The binder covers a surface made of several helices and a proline-containing loop, where nonpolar side chains lie among acidic and basic ones. That surface belongs to 30S ribosomal protein S8 from Halobacteriales (the sequence may be one domain of it), and the binder is a nanobody.

Target sequence: MDDQAIKNEIVYAMVRKRITGGNKKQVTTIVGMPLPSHLEGRGKALIDDLVQDGVVERYGGGHRANVRLSSLDAGVAYLRANDGEVPFGFE

Starting nanobody: QWQLVESGGGLVQAGGSLRLSCTASGFTSDIGAVGWYRQTAGNEREWVASILRDGIIFYADSVKGRFTISRDNAKNTVYLQMNSLKPEDTAVYYCAAFGDRAGGPSWGQGTPVTVSS

Predicted structure:
């Protein structure tokens, strides 16, 4: 429940900011942007789940790794499948 | 790109109650997570409570059972109801809104709360 809400916030932010294709961001940026400070550590751990699910692709290792959505469509599909809000304008 | 204004702070006796408000204005109503933080002089800001976009709520152990966070999306306002206040709750309270900035949240200017014993 709580973990899914955190994952949805991360994917929402990545869709809204179009973090896909050549647009990659560090994990720390991706979790720090949408999440209050007490959730940043858990958010970093949950990036691994998003990568395992195939909605997020990881480039490099550790906390300096960069990530992106596999595609905008994948991000939107993830949100719909997990009862997450889809950003306005993305359907 | 949104601006936050806190209100509702003041002086209250121990055991009393205050309700803080954080109202967002600006270019968007798509604010995601909102957190309340507090800060005493010479110390770092301390996280107090958060509410996520989907309504999931978190509290710091020090306030659990005494404080309640809520959100009114029609008014772009997040509330912190503070009951059973203690002198240790004395601080400047800040709200933070998340979701649109790589450099961290947008912060309000703060509302001071003093709890006298």

Every structure and effect described here comes from computation, with nothing measured. Residues are numbered sequentially along each chain, without an antibody numbering scheme. All mutations are in the binder, and each variant is built on and compared with the running best, initially the starting nanobody.

## Variant 1: F58N

How does F58N affect the binder's recognition of the target? Predicted recognition suffers badly. In the binder's CDR2, F58 rests against target D2, H38 and L39, and with asparagine there the binder cannot be placed reliably. A small polar amide probably cannot replace the broad face of the ring.

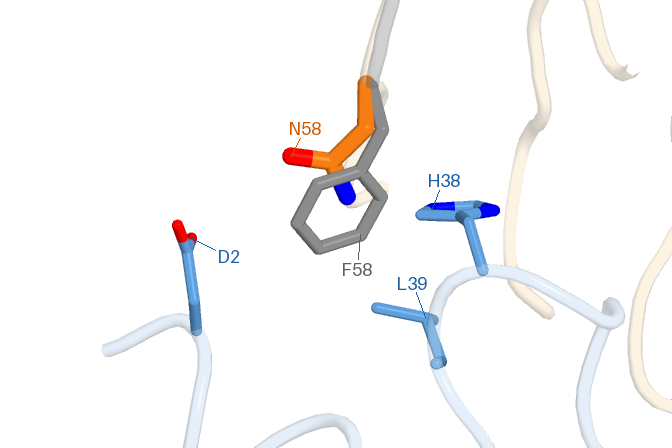
F58N laid onto the earlier pose, with the old side chain gray, the new one orange and target D2, H38 and L39 blue. The close-ups each come from a single predicted structure, whose polar contacts are dashed; the description keeps to bonds found in a majority of the models.

## Variant 2: S50F and L52F

Is S50F with L52F something I'd regret ordering? Probably, as predicted binding gets far worse. In CDR2, binder S50 sits against target P36, and binder L52 against target A5 and L39. The variant has no dependable pose. Two rings may be too bulky here, though their effects cannot be separated.

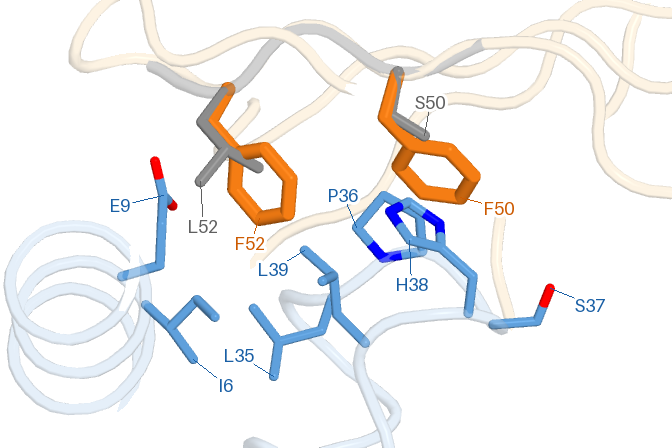
S50F and L52F laid onto the earlier pose, with target I6, E9 and L35 through L39.

## Variant 3: G32F and R53S

Do G32F and R53S make this a better binder? No, a far worse one is predicted. Binder G32, in CDR1, only grazes target E9. Binder R53, in CDR2, holds that glutamate by a salt bridge and a backbone hydrogen bond, hydrogen-bonds to target Y12, and lies against target Y12 and E85. Serine lacks arginine's reach and charge, and the new ring may crowd its surroundings, but no trustworthy complex emerges to show which matters.

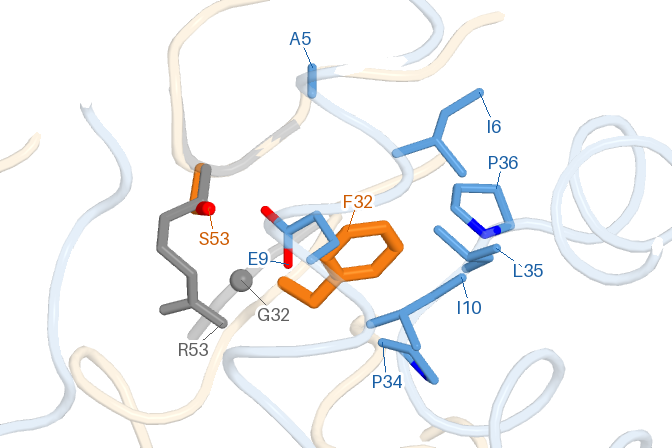
G32F and R53S laid onto the earlier pose, near target A5, I6, E9, I10 and P34 through P36.

## Variant 4: D100S

What does D100S do to recognition? It is predicted to suffer greatly. The binder's D100, in CDR3, forms a salt bridge with target R16 and leans on target K17. With serine, the binding position becomes uncertain, which suggests that this basic patch needs a negative partner.

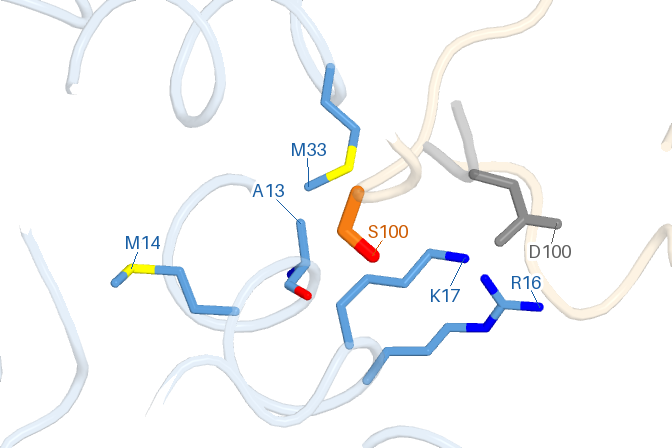
D100S laid onto the earlier pose, with target A13, M14, R16, K17 and M33.

## Variant 5: D54N and F58N

Would I regret ordering D54N with F58N? Probably, since computed binding falls steeply. Binder D54, in CDR2, only skims target A5 and E9, whereas binder F58 covers target D2, H38 and L39. No convincing pose results. F58N is already very damaging alone, so this says little about position 54.

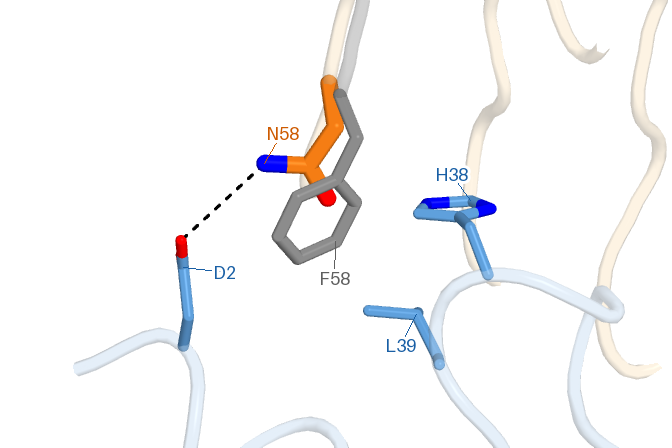
F58N beside target D2, H38 and L39.

## Variant 6: D30Q and L52Y

Is the binder better with D30Q and L52Y? No, it is predicted to be much worse. Glutamine removes the charge that pairs binder D30, in CDR1, with target R16, and tyrosine puts a large ring where leucine meets target A5 and L39. Either could explain why the variant finds no clear seat on the target.

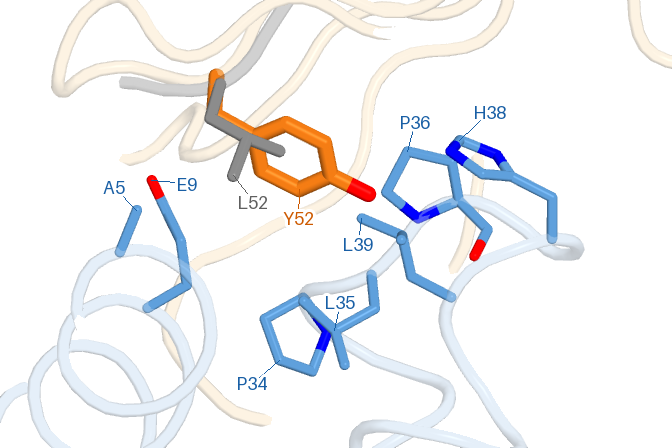
L52Y laid onto the earlier pose, among target A5, E9, P34 through P36, H38 and L39.

## Variant 7: G99N and A102E

How do G99N and A102E affect recognition? Predicted recognition improves greatly, and this variant becomes the running best. Both mutations are in CDR3. Binder A102 hardly reaches target T29 and M33, while glutamate lies against both and against target K25, with which it forms a salt bridge. Binder position 99 trades a backbone hydrogen bond with target M33 for one with target R16.

Elsewhere, binder D30 takes over from R53 in hydrogen bonding to target Y12, and binder S50 and L52 gain contact with target H38 and E9, respectively. The longer, charged side chain at 102 is a plausible source of the gain, but neither mutation is tested alone.

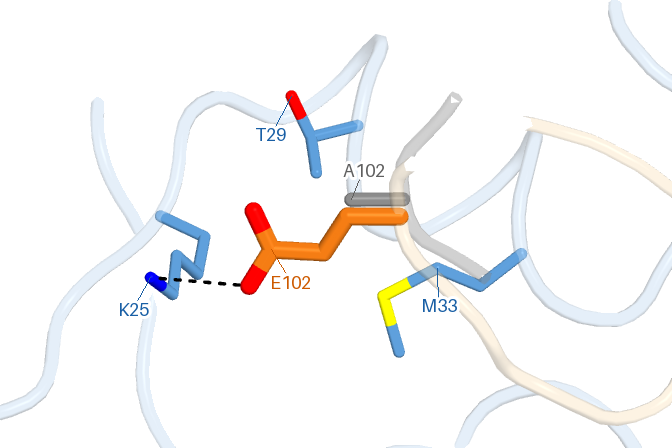
A102E with target K25, T29 and M33.

## Variant 8: D100S

Is D100S something I'd regret ordering in this new background? Probably, because predicted binding gets much worse. Binder D100 here touches target A13, R16 and K17, with a salt bridge to that arginine and a backbone hydrogen bond to target M33. Serine keeps only the contact with target A13, and binder E102 also slips off target T29. The same result in two backgrounds strengthens the case for aspartate.

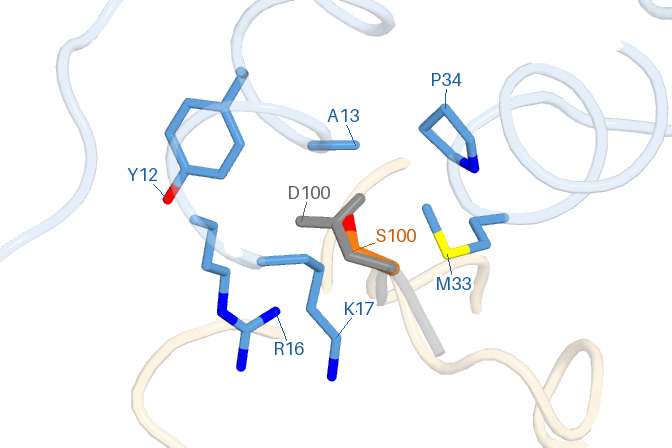
D100S with target Y12, A13, R16, K17, M33 and P34.

## Variant 9: A33V and N99G

Do A33V and N99G make this a better binder? Yes, according to the prediction, and both are carried forward. In CDR1, valine keeps alanine's contact with target P36 and also reaches target E9. The restored glycine retains the backbone hydrogen bond to target R16 and regains the one with target M33, while binder D100 adds one to target K17.

In exchange, binder D30 loses its bonds to target Y12 and R16, and binder L52 leaves target E9. Fuller packing at 33 and a more accommodating backbone at 99 could each contribute.

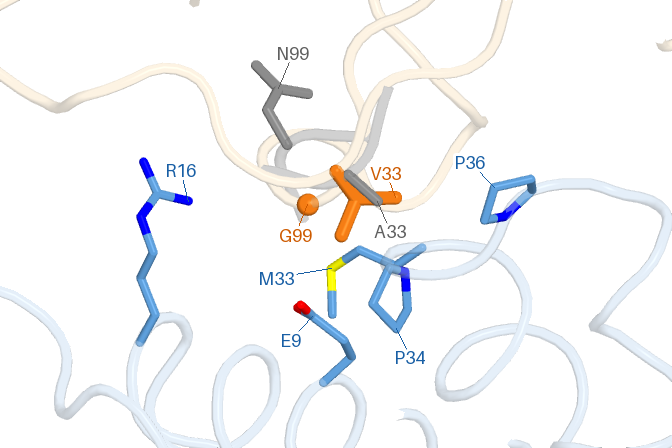
A33V and N99G with target E9, R16, M33, P34 and P36.

## Variant 10: D54N and E102L

What happens to recognition with D54N and E102L? It looks essentially the same in the prediction, so the running best stays. Binder position 54 remains at the fringe, near target A5. Leucine at 102 gives up the salt bridge to target K25 but lies against target T29 and M33. Nonpolar contact may make up for the lost charge pair.

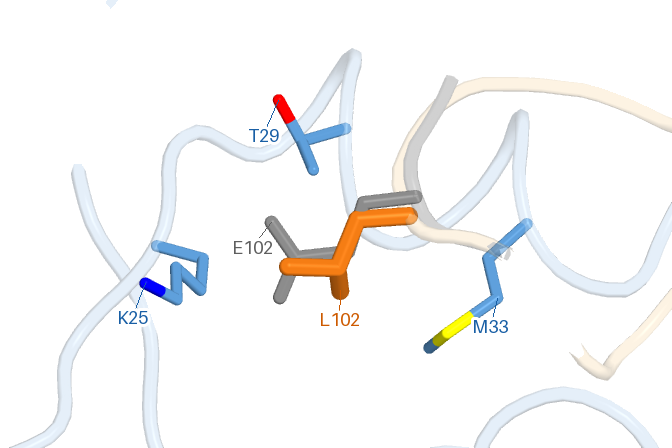
E102L with target K25, T29 and M33.

## Variant 11: I56N and F98L

Would I regret ordering I56N with F98L? Probably, as binding is expected to weaken sharply. Binder I56, in CDR2, just brushes target M1, D2 and A5, while binder F98, in CDR3, lies across the target loop at P34, L35 and P36. Leucine may cover that loop less well, since aromatic rings pair favorably with prolines. With an uncertain pose and a second mutation present, that remains an inference.

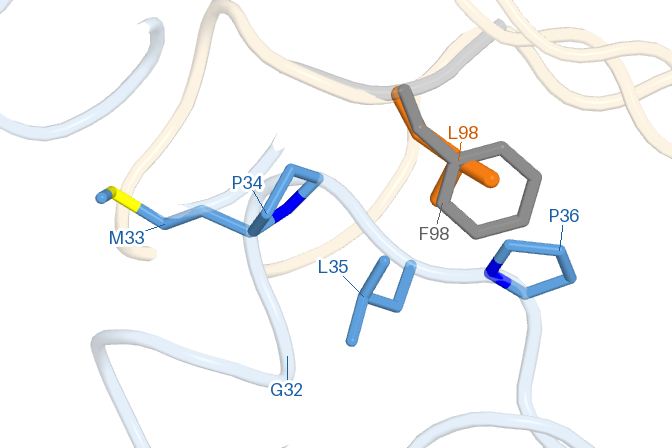
F98L with target residues G32 through P36.

## Variant 12: L52H and R101F

Does the binder improve with L52H and R101F? No, it is predicted to get far worse. Binder L52 rests on target A5, and binder R101, in CDR3, scarcely meets target M33. A polar ring may suit the leucine's site poorly, but the variant cannot be positioned with confidence, and either mutation could be responsible.

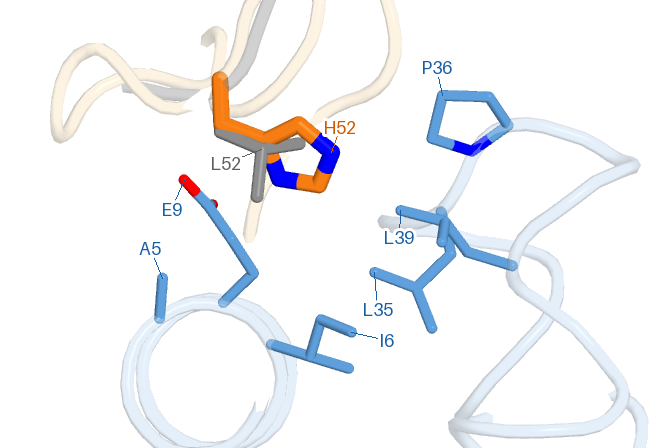
L52H laid onto the earlier pose, with target A5, I6, E9, L35, P36 and L39.

## Variant 13: L52I and D100E

How do L52I and D100E change recognition? Modelled recognition suffers heavily. Isoleucine contacts target E9 in place of A5, and glutamate keeps the backbone hydrogen bond to target K17 but loses the salt bridge to target R16. Target E9 also loses its contact with binder V33 and its backbone hydrogen bond with binder R53, although binder D30 gains contacts with target Y12 and R16. Both swaps preserve chemical character, so branching or length seems to matter at one site or both.

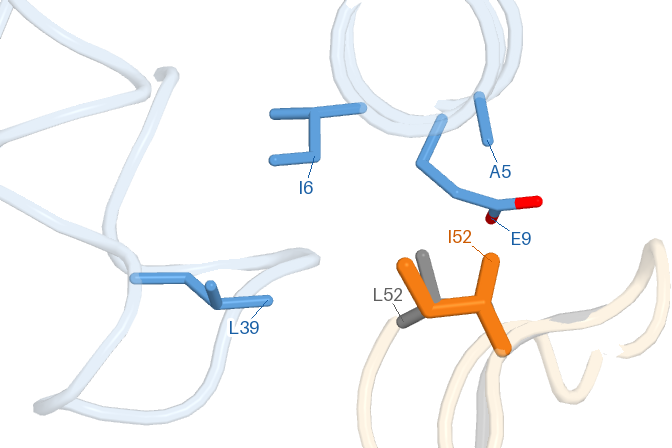
L52I with target A5, I6, E9 and L39.

## Variant 14: R53K and D100S

Is R53K with D100S an order I'd regret? Probably, for predicted binding drops a long way, leaving no reliable pose. Serine removes the charge that binder D100 offers target R16. Lysine stays positive but lacks the flat guanidinium group of binder R53, which engages target E9, Y12 and E85. D100S is harmful alone, so lysine's own effect is unknown.

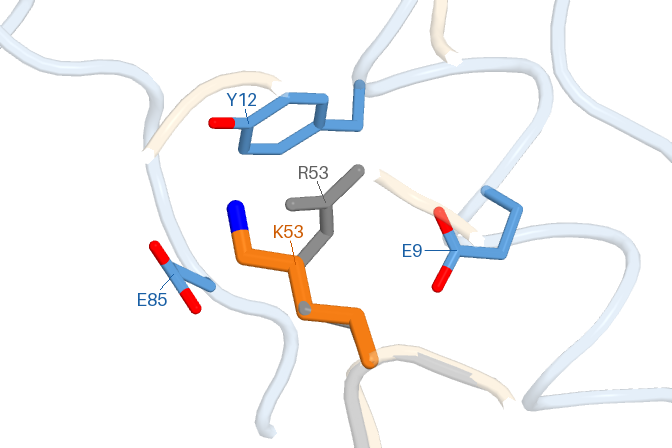
R53K laid onto the earlier pose, with target E9, Y12 and E85.

## Variant 15: S50F and L52F

Do S50F and L52F make the current running best a better binder? No, the prediction is for a much worse one. Binder F50 adds target H38 to the existing contact with P36, and binder F52 spreads from target A5 to I6, E9, L35 and L39. Binder D30 and D100 gain contacts too.

However, binder R53 and G99 lose their backbone hydrogen bonds to target E9 and R16, and binder F58 comes away from target H38. The added bulk may displace interactions worth more than those it creates.

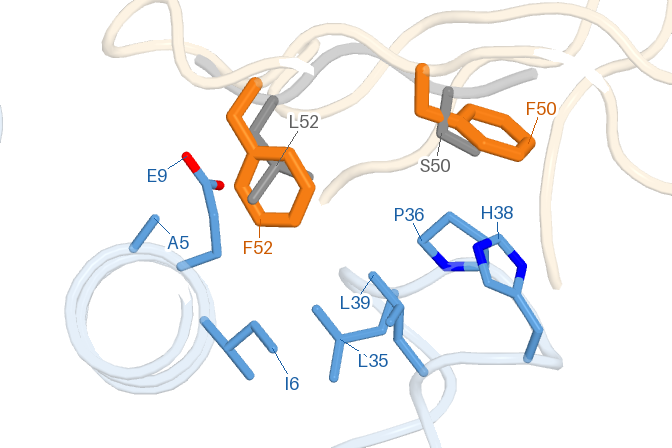
S50F and L52F with target A5, I6, E9, L35, P36, H38 and L39.

## Variant 16: F58G and R101T

What is the effect of F58G and R101T on recognition? It suffers severely in the prediction. Glycine keeps no lasting hold where binder F58 covers target D2, H38 and L39, although binder L52 now reaches target L39. Threonine at 101, like arginine, only grazes target M33. The missing ring is the likelier cause, in keeping with F58N.

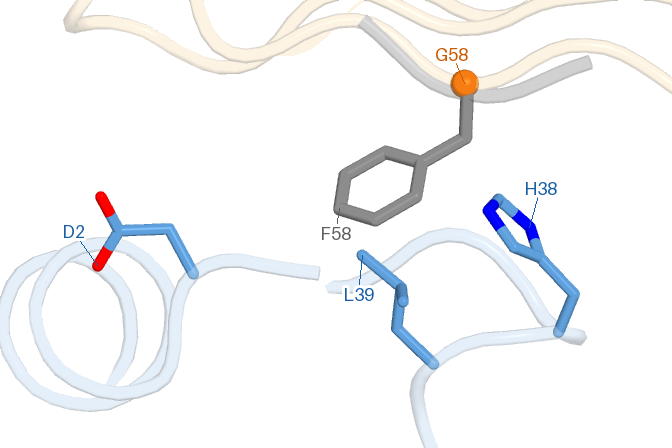
F58G with target D2, H38 and L39.

## Variant 17: I56T

Is I56T something I'd regret ordering? No, it improves predicted binding and joins the running best. In CDR2, isoleucine makes only glancing contact with target M1, D2 and A5. Threonine settles against target A5, and binder L52 regains contact with target E9. A smaller, more polar side chain that is still branched may fit this edge more comfortably.

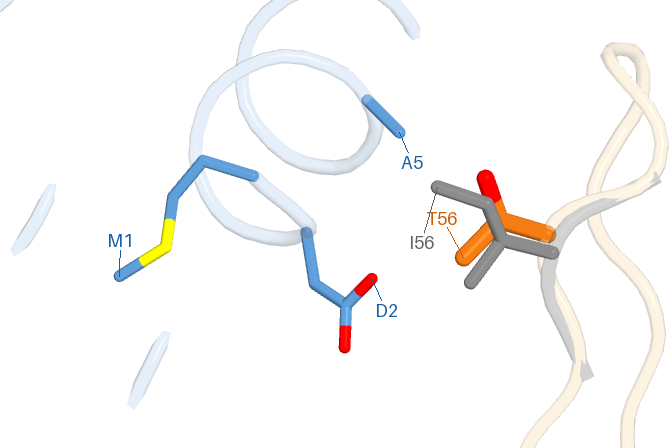
I56T with target M1, D2 and A5.

## Variant 18: F58N and F98L

Do F58N and F98L make this a better binder? No, a far worse one is expected, with no credible docking position. The mutations remove the ring over target D2, H38 and L39 and the ring over target P34, L35 and P36. F58N could account for the loss by itself, so the cost of F98L stays unresolved.

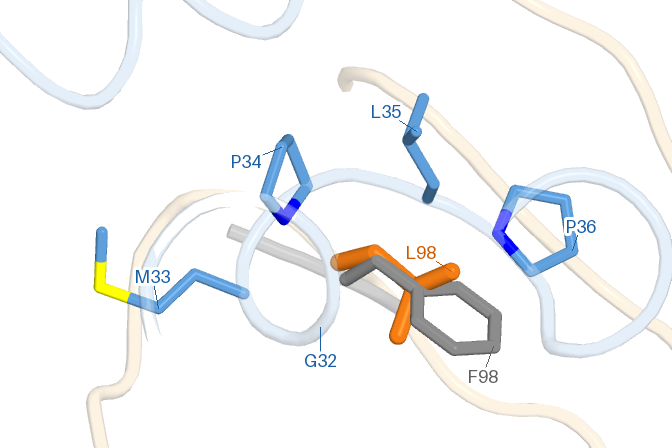
F98L beside target G32, M33, P34, L35 and P36.

## What the target wants

The best design overall is variant 17. It differs from the start by A33V, I56T and A102E, and is predicted to bind far better, with a confidently modelled interface.

Final nanobody: QWQLVESGGGLVQAGGSLRLSCTASGFTSDIGVVGWYRQTAGNEREWVASILRDGTIFYADSVKGRFTISRDNAKNTVYLQMNSLKPEDTAVYYCAAFGDREGGPSWGQGTPVTVSS

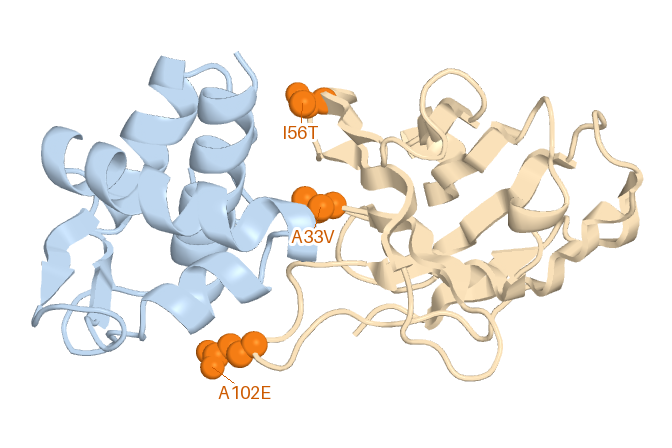
The whole final complex, with the target pale blue, the binder pale orange and the side chains from A33V, I56T and A102E as orange spheres.

The predictions most clearly favor two binder residues, each tested by a lone mutation: aromatic F58 over target H38 and L39, and acidic D100 beside target R16 and K17. Contacts and paired mutations also support keeping binder F98 on the target's proline loop and binder R53 against target E9. In the binder's framework, Y37 and W47 meet target S37 and H38, respectively, though neither is varied.

Around these, the predictions favor modest side chains on the binder: valine at 33, serine at 50, leucine at 52, threonine at 56 and glycine at 99. Position 102 appears to suit a side chain long enough to reach target T29, whether glutamate or leucine. They argue against removing either phenylalanine, neutralizing position 100 or crowding positions 50 and 52 with rings, and even the conservative pairing of L52I with D100E is disfavored.